The target is glutathione peroxidase from Agaricomycetes.

Target sequence: MSAKDLVEKAIGGHQIAIFSKSYCPYCKRAKQLLKDNYPDATSVIYELDEMGEGSDIQAYLLQKTGQRTVPNVFIGQEHIGGCDDTVKAHSTKAIAPLLK

Starting binder sequence: GRERRARRRVARADRRLDRILRRGQRELERAPPAEQEALYVAAFAELQRVEERLERRVADPVGKRVYLQSAGKSDRRDRRLARFAARLRRRNQ

The predicted pose of the binder on its target:
């Protein structure tokens, strides 16, 4: 399965898709925030540093969104951004409407 | 032109990322265990700011292609960061 197919399936098939690295403290923060506040949302997390396809996925994400860095967060098929963007979206109550 | 400029920006960012990582590793190795996680988070933040700035400066299609061609160096840095994170988890257990 190509990196494009993996990314689009994750985004299209889940309310929350997080492209992450297991050692990243901002990824840990974003994952915890979303788990604590939206536990019923369908979600998928790809730990790119633990996948053979990880570099190809990051390359595709850069082409798709302009963002190569992690966490790279999608909610309701919309590109939210990184950790700061996710925290801001939560604090401004912008996430819940995207989950309907 | 644009390709040569993008190559210079990517190369400069790569050198800066390597310097930050090497400095961060030395600081972590010297630091008491209680300070190590905060130092790791600070170094990671600095690395991420450099990468985010590069993304903005190479956002055009030519720049993105040049950036993608250089991504192999990122894998080496990822492995070094993963090793440090694993060490921190073992110490904190």

All the structures and binding outcomes here are computational predictions, and none has been measured.

The first mutant combines Tyr40→Asn, Phe44→Ile and Glu55→Asp. Its predicted affinity falls far below that of the parent sequence, the best design so far. In the parent, these residues on the binder's second helix reach two target patches: the aromatic pair meets the Tyr23–Tyr26 stretch, while Glu55 hydrogen-bonds to the backbone of Arg68 and Thr69. Smaller side chains may fall short of both, but the mutant cannot be placed reliably, and no single mutation can be blamed.

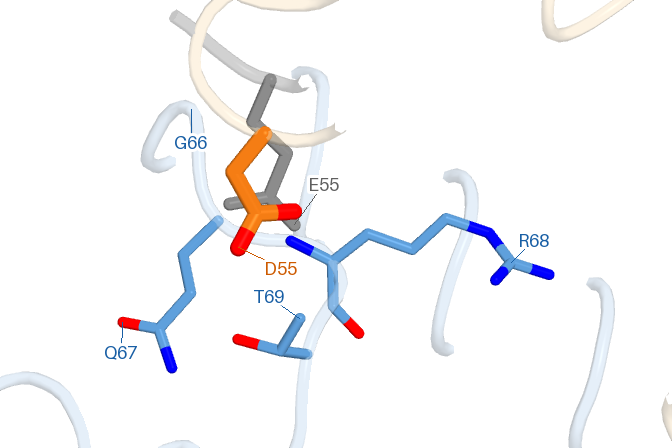
Glu55→Asp, laid onto the parent's pose near target residues Gly66 to Thr69, with the old side chain gray, the new one orange and the target blue. Dashes in these pictures mark polar contacts in a single prediction; the text goes by what most predictions agree on, which may be fewer bonds.

With Glu52→Asp in place, the binder is predicted to engage the target less well than the parent does. Both acids only graze the target's Thr69, so the contacts don't explain the loss.

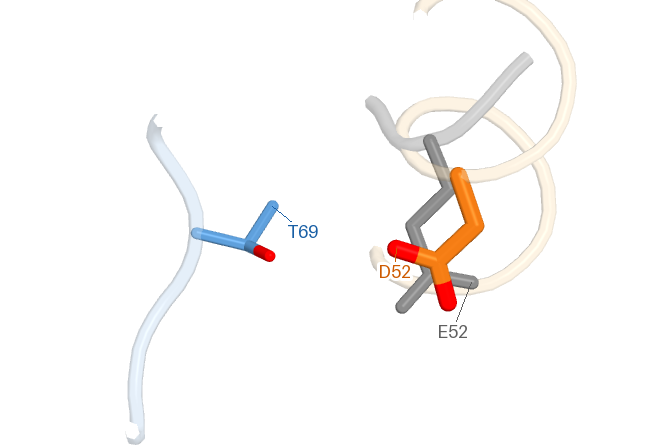
Glu52→Asp beside the target's Thr69.

In the presence of Leu68→Phe, modelled binding appears diminished. Leu68, on the binder's third helix, rests against the target's Ala59, Leu62 and Gln63. The mutant has no dependable binding mode, though a rigid ring may simply be too bulky for this helical surface.

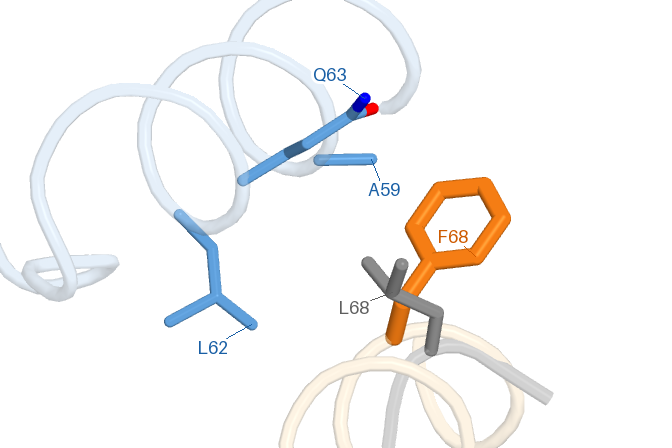
Leu68→Phe with the target's Ala59, Leu62 and Gln63.

With Tyr40→Asp, the model suggests the binder may well bind less avidly. The tyrosine lies against the target's Pro25 and hydrogen-bonds to the backbone of its Tyr23. Aspartate loses that bond and hardly reaches the proline, probably because it is too short and polar. The binder's Ala85 also loses touch with Tyr23.

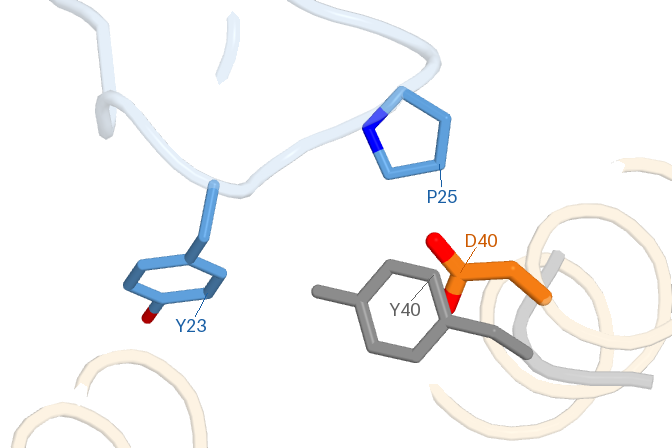
Tyr40→Asp with the target's Tyr23 and Pro25.

For the mutant carrying Phe44→Met, Ala45→Asp and Leu81→Glu, predicted affinity drops steeply. The original residues form a nonpolar cover over the target's Tyr23–Tyr26 stretch, with Ala45 on Tyr26 and Leu81 on Tyr23. Removing a ring and adding two charges plausibly spoils that cover, although no trustworthy complex emerges to show it.

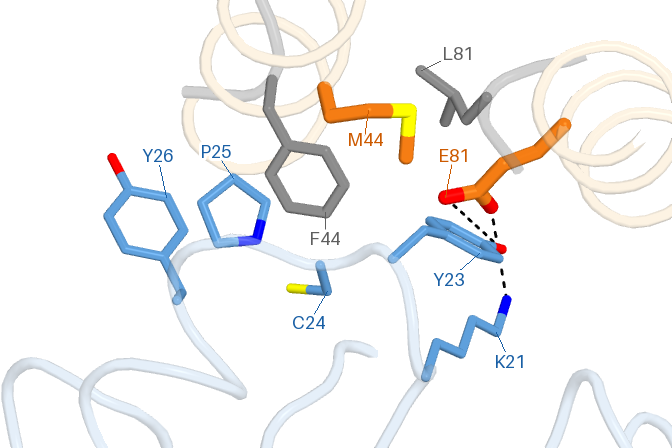
Phe44→Met and Leu81→Glu with the target's Lys21 and Tyr23 to Tyr26.

With Leu68→Ile, the target is predicted to be engaged better than by the parent. Isoleucine meets the same target residues, Ala59, Leu62 and Gln63, while the binder's Ala45 eases off the target's Tyr26. The differently branched side chain may fit more snugly, but the contacts offer no clear reason. This mutant becomes the parent sequence.

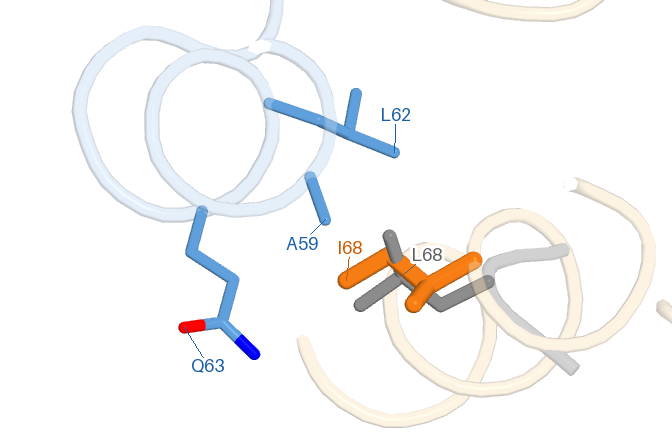
Leu68→Ile with the target's Ala59, Leu62 and Gln63.

In the presence of Ala11→Arg, Ala45→Gly and Ile68→Leu, computed binding appears enhanced. Position 11, on the binder's first helix, has no lasting target contact either way, position 45 still only brushes the target's Tyr26, and the restored leucine keeps isoleucine's partners.

The differences lie elsewhere. The binder's Val41 gains a backbone hydrogen bond to the target's Tyr26, and its Asp75 a salt bridge to the target's Arg68, while binder Gln48 and Asp78 stop packing against Tyr26 and Lys21, respectively. Glycine may let the helix settle closer, but no mutation is isolated here. All three are carried forward.

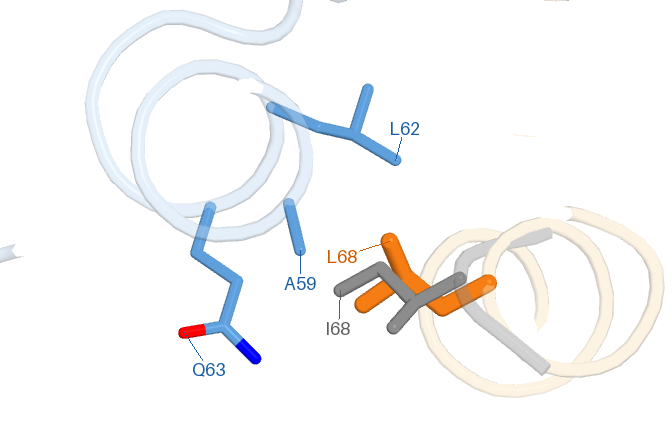
Ile68→Leu with the target's Ala59, Leu62 and Gln63.

With Lys64→Arg, the binder is expected to hold the target less tightly. The lysine, on the third helix, skims the target's Leu62, Gln63 and Gly66. Arginine adds a hydrogen bond to the backbone of Gln63, but the bond between the binder's Val41 and the target's Tyr26 disappears, perhaps a poor trade.

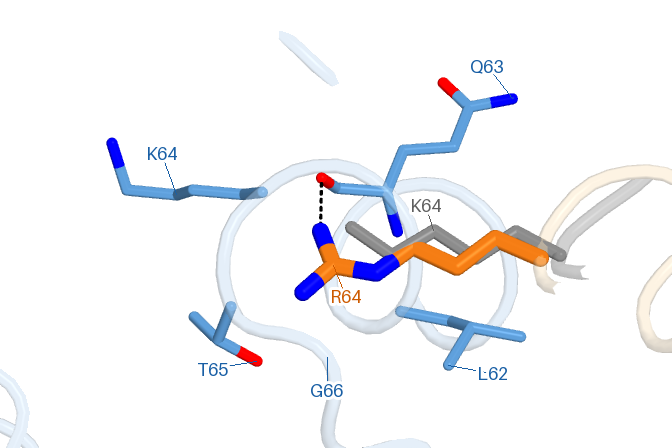
The binder's Lys64→Arg beside target residues Leu62 to Gly66.

For the mutant with Glu55→Ser, Tyr67→Trp and Ala71→Trp, predicted affinity stays about level. The serine gives up glutamate's hydrogen bonds to the target backbone at Arg68 and Thr69, and Trp67 keeps tyrosine's contacts with the target's Leu62 and Arg68. Where alanine scarcely reached Arg68, Trp71 spreads over the target's Gln58, Ala59, Leu62 and Arg68 and hydrogen-bonds to its Ser55. That arginine also swaps salt-bridge partners, from the binder's Asp75 to its Glu51 and Asp78. Gains and losses may cancel, and the parent stays.

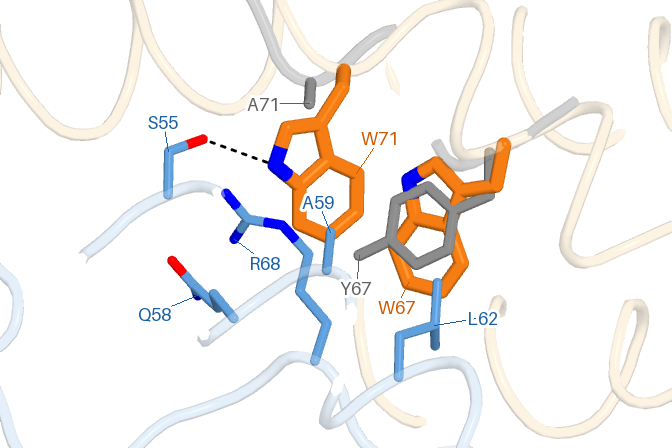
Ala71→Trp and Tyr67→Trp with the target's Ser55, Gln58, Ala59, Leu62 and Arg68.

With Tyr40→Phe in place, the target is engaged less well in the model. The ring still sits on the target's Pro25, but without a hydroxyl it cannot bond to the backbone of Tyr23. The binder's Val41 also loses its bond to the target's Tyr26. Taken with the aspartate mutant, this suggests that a ring carrying a hydroxyl is what suits position 40.

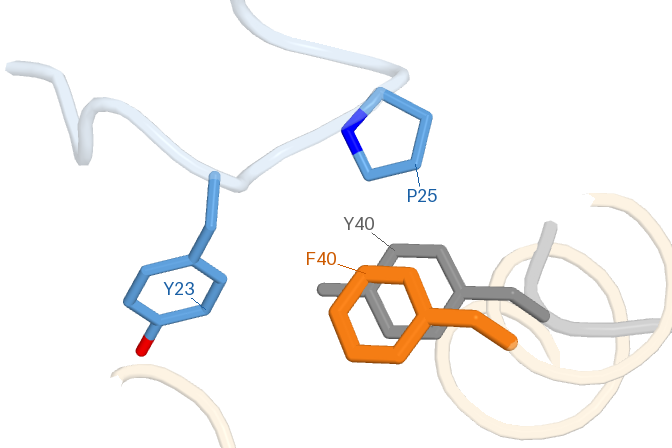
Tyr40→Phe with the target's Tyr23 and Pro25.

In the presence of Glu51→Asp, Glu55→Tyr and Lys64→Asn, predicted binding is greatly diminished. The binder shifts on the target, and position 51 leaves the target's Thr69 for a salt bridge with Arg68. Tyr55 leans on the target's Leu62 and Arg68 but lacks glutamate's bonds to the backbone, and Asn64 makes no consistent contact. The binder's Ser74 and Asp75 also lose hydrogen bonds to the target's Arg68 and Ser55, respectively. The new contacts apparently cannot make up for the displaced ones.

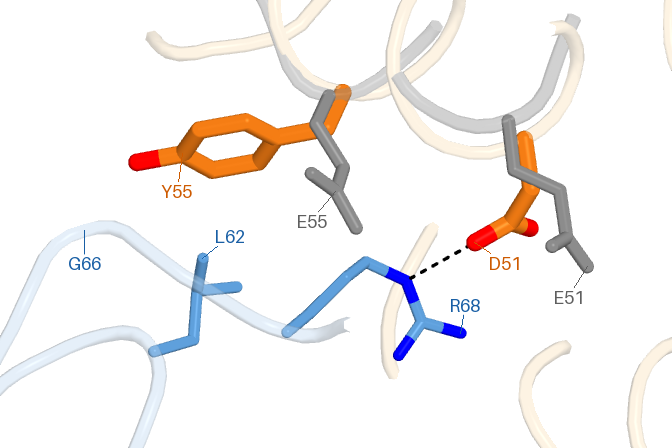
Glu55→Tyr and Glu51→Asp with the target's Leu62, Gly66 and Arg68, the old binder laid onto the new pose.

With Ala71→Ile, the prediction is that the binder may well bind more avidly. Like alanine, this third-helix isoleucine only just reaches the target's Arg68, so the benefit is probably indirect. Binder Glu51 gains a salt bridge to that arginine, Gly72 a backbone hydrogen bond to it, and Glu55 a contact with the target's Leu62. In exchange, Glu51 and Glu55 let go of the target's Thr69, and Leu68 of its Gln63. This mutant is the new parent sequence.

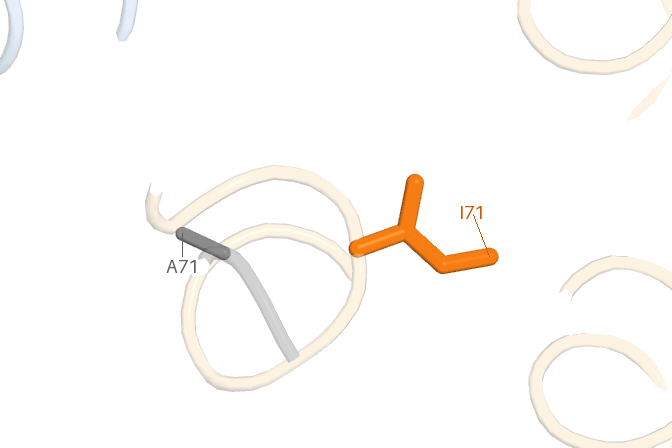
Ala71→Ile, with the old binder laid onto the new pose and no target residue near enough to draw.

For the mutant combining Tyr40→Met, Phe44→Leu and Lys73→Arg, computed affinity falls sharply. Met40 still touches the target's Pro25 but makes no bond to the Tyr23 backbone. Leu44 keeps the target's Tyr23, Pro25 and Tyr26 but misses Cys24, and position 73 goes from faint contact to nothing steady. Hydrophobicity alone seems a poor substitute for the two rings, though the mutations' effects cannot be separated.

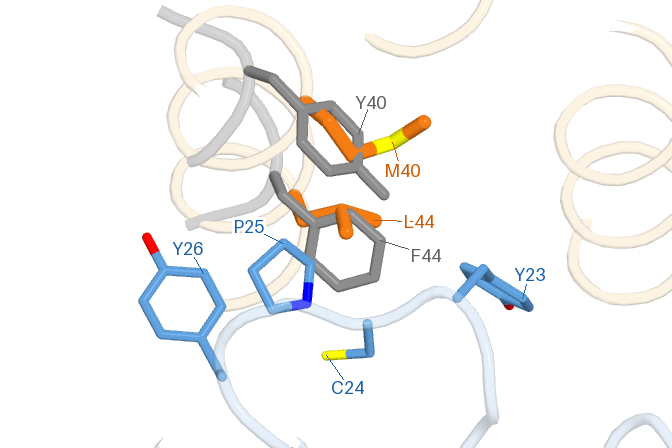
Phe44→Leu and Tyr40→Met with target residues Tyr23 to Tyr26.

With Phe44→Trp in place, predicted engagement is weaker than the parent's. Tryptophan covers the same target residues, Tyr23 through Tyr26, yet more distant contacts rearrange. Binder Glu55 and Tyr67 gain hydrogen bonds, while Gly72 and Asp75 lose theirs to the target's Arg68 and Gln58, respectively. The larger ring may nudge the binder out of its preferred seat.

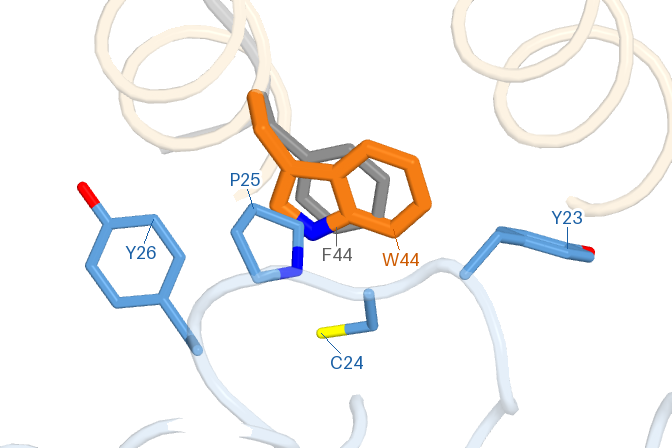
Phe44→Trp with target residues Tyr23 to Tyr26.

In the presence of Phe44→Gln, modelled binding appears severely weakened. Of phenylalanine's target partners, glutamine retains only Cys24. The binder slides toward the target's Thr69, and its Tyr40 and Val41 lose their hydrogen bonds to the target's Tyr23 and Tyr26. The phenyl ring therefore seems to hold its neighbors in position too.

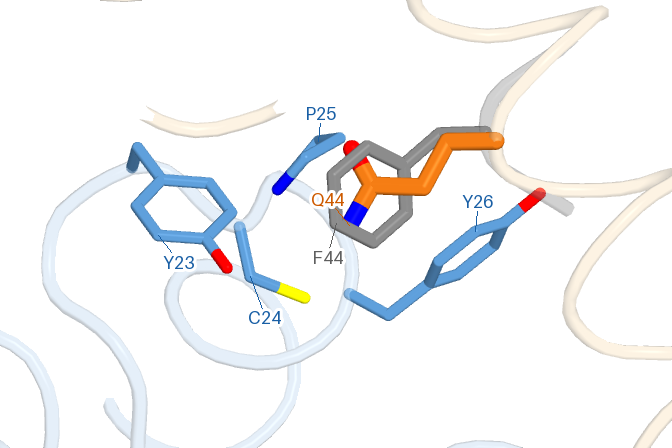
Phe44→Gln with target residues Tyr23 to Tyr26.

With Arg79→Lys, the binder is expected to bind less avidly. Both side chains reach from the binder's fourth helix to the target's Tyr23, though arginine's flat guanidinium group may suit an aromatic ring better. Binder Gly72 and Asp75 again lose their hydrogen bonds to the target's Arg68 and Gln58, even as Glu55 regains its bond to the target's Thr69.

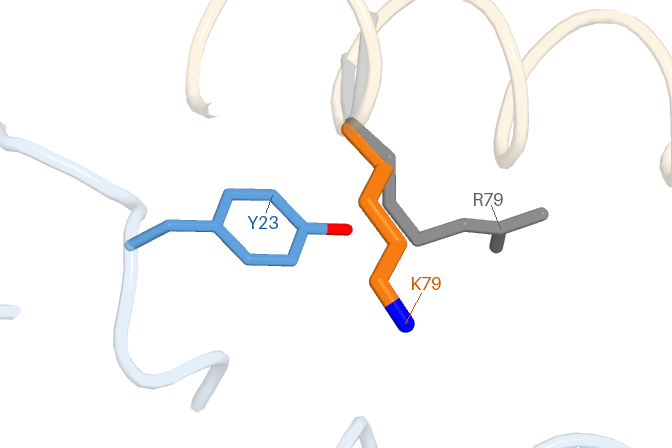
Arg79→Lys beside the target's Tyr23.

For the Phe44→Lys mutant, predicted affinity falls a long way. The model finds no convincing way to seat the binder. A flexible, charged side chain is presumably a poor match for the largely nonpolar Tyr23–Tyr26 surface that phenylalanine covers on the target.

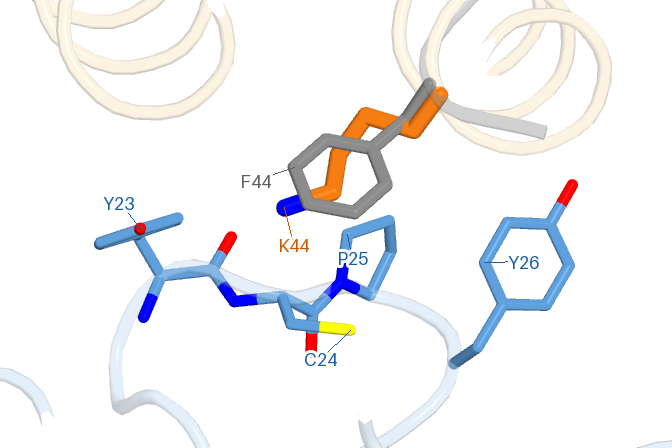
Phe44→Lys, laid onto the parent's pose by target residues Tyr23 to Tyr26.

With Val41→Ala, Tyr67→Trp and Lys73→Met in place, the target is predicted to be engaged far less well. In the parent, Val41 nestles against the target's Pro25 and Tyr26, Tyr67 lies on its Leu62 and Arg68, and Lys73 is peripheral. The mutant's placement is too uncertain to read. Trp67 appeared earlier in a mutant that held level, which makes the trimmed valine a suspect, but only by inference.

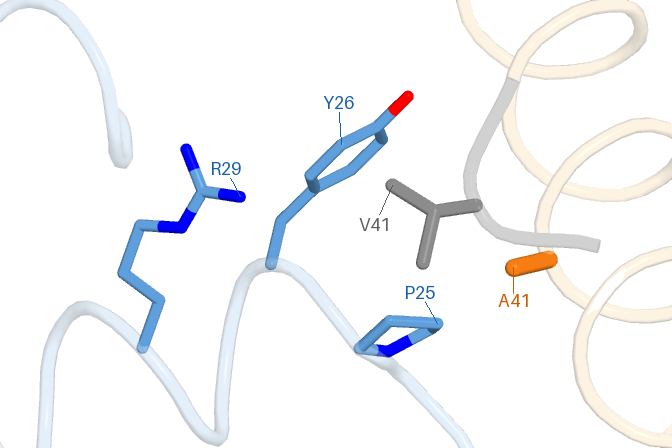
Val41→Ala with the target's Pro25, Tyr26 and Arg29.

The best design overall is the parent sequence that emerged from Ala71→Ile. It differs from the start by Ala11→Arg, Ala45→Gly and Ala71→Ile, and is predicted to bind far better, with a confidently modelled interface.

Final binder sequence: GRERRARRRVRRADRRLDRILRRGQRELERAPPAEQEALYVAAFGELQRVEERLERRVADPVGKRVYLQSIGKSDRRDRRLARFAARLRRRNQ

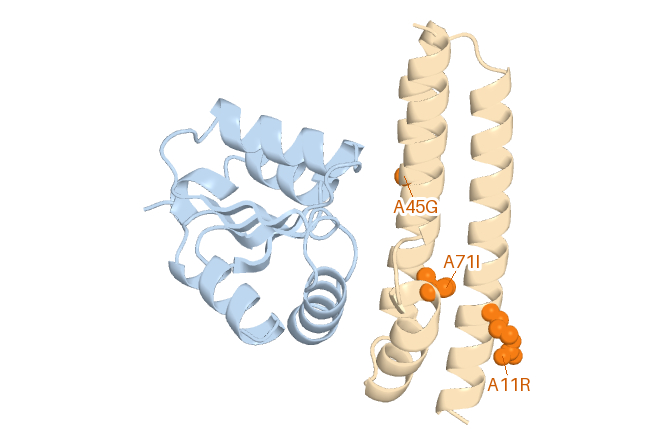
The whole final complex, with the target pale blue, the binder pale orange and the side chains that differ from the start as orange spheres.

The predictions favor a binder that holds two patches on this target. At the target's Tyr23–Tyr26 stretch, they favor phenylalanine at binder position 44 and tyrosine at 40, whose hydroxyl reaches the target backbone. Val41 sits alongside, and arginine is preferred to lysine at 79.

Around the target's Leu62 and Arg68, the favored design pairs nonpolar packing with acidic partners. It has an aromatic ring at binder position 67, leucine or isoleucine at 68 and isoleucine at 71. Glu51 and Asp75 form salt bridges with the arginine, and Glu55 bonds to its backbone.

The predictions argue against polar, charged or oversized side chains at binder position 44, against losing the hydroxyl at 40, and against phenylalanine at 68. Even conservative swaps at the margins, such as aspartate at 52 or arginine at 64, are disfavored, and a new contact is best judged alongside what it costs elsewhere.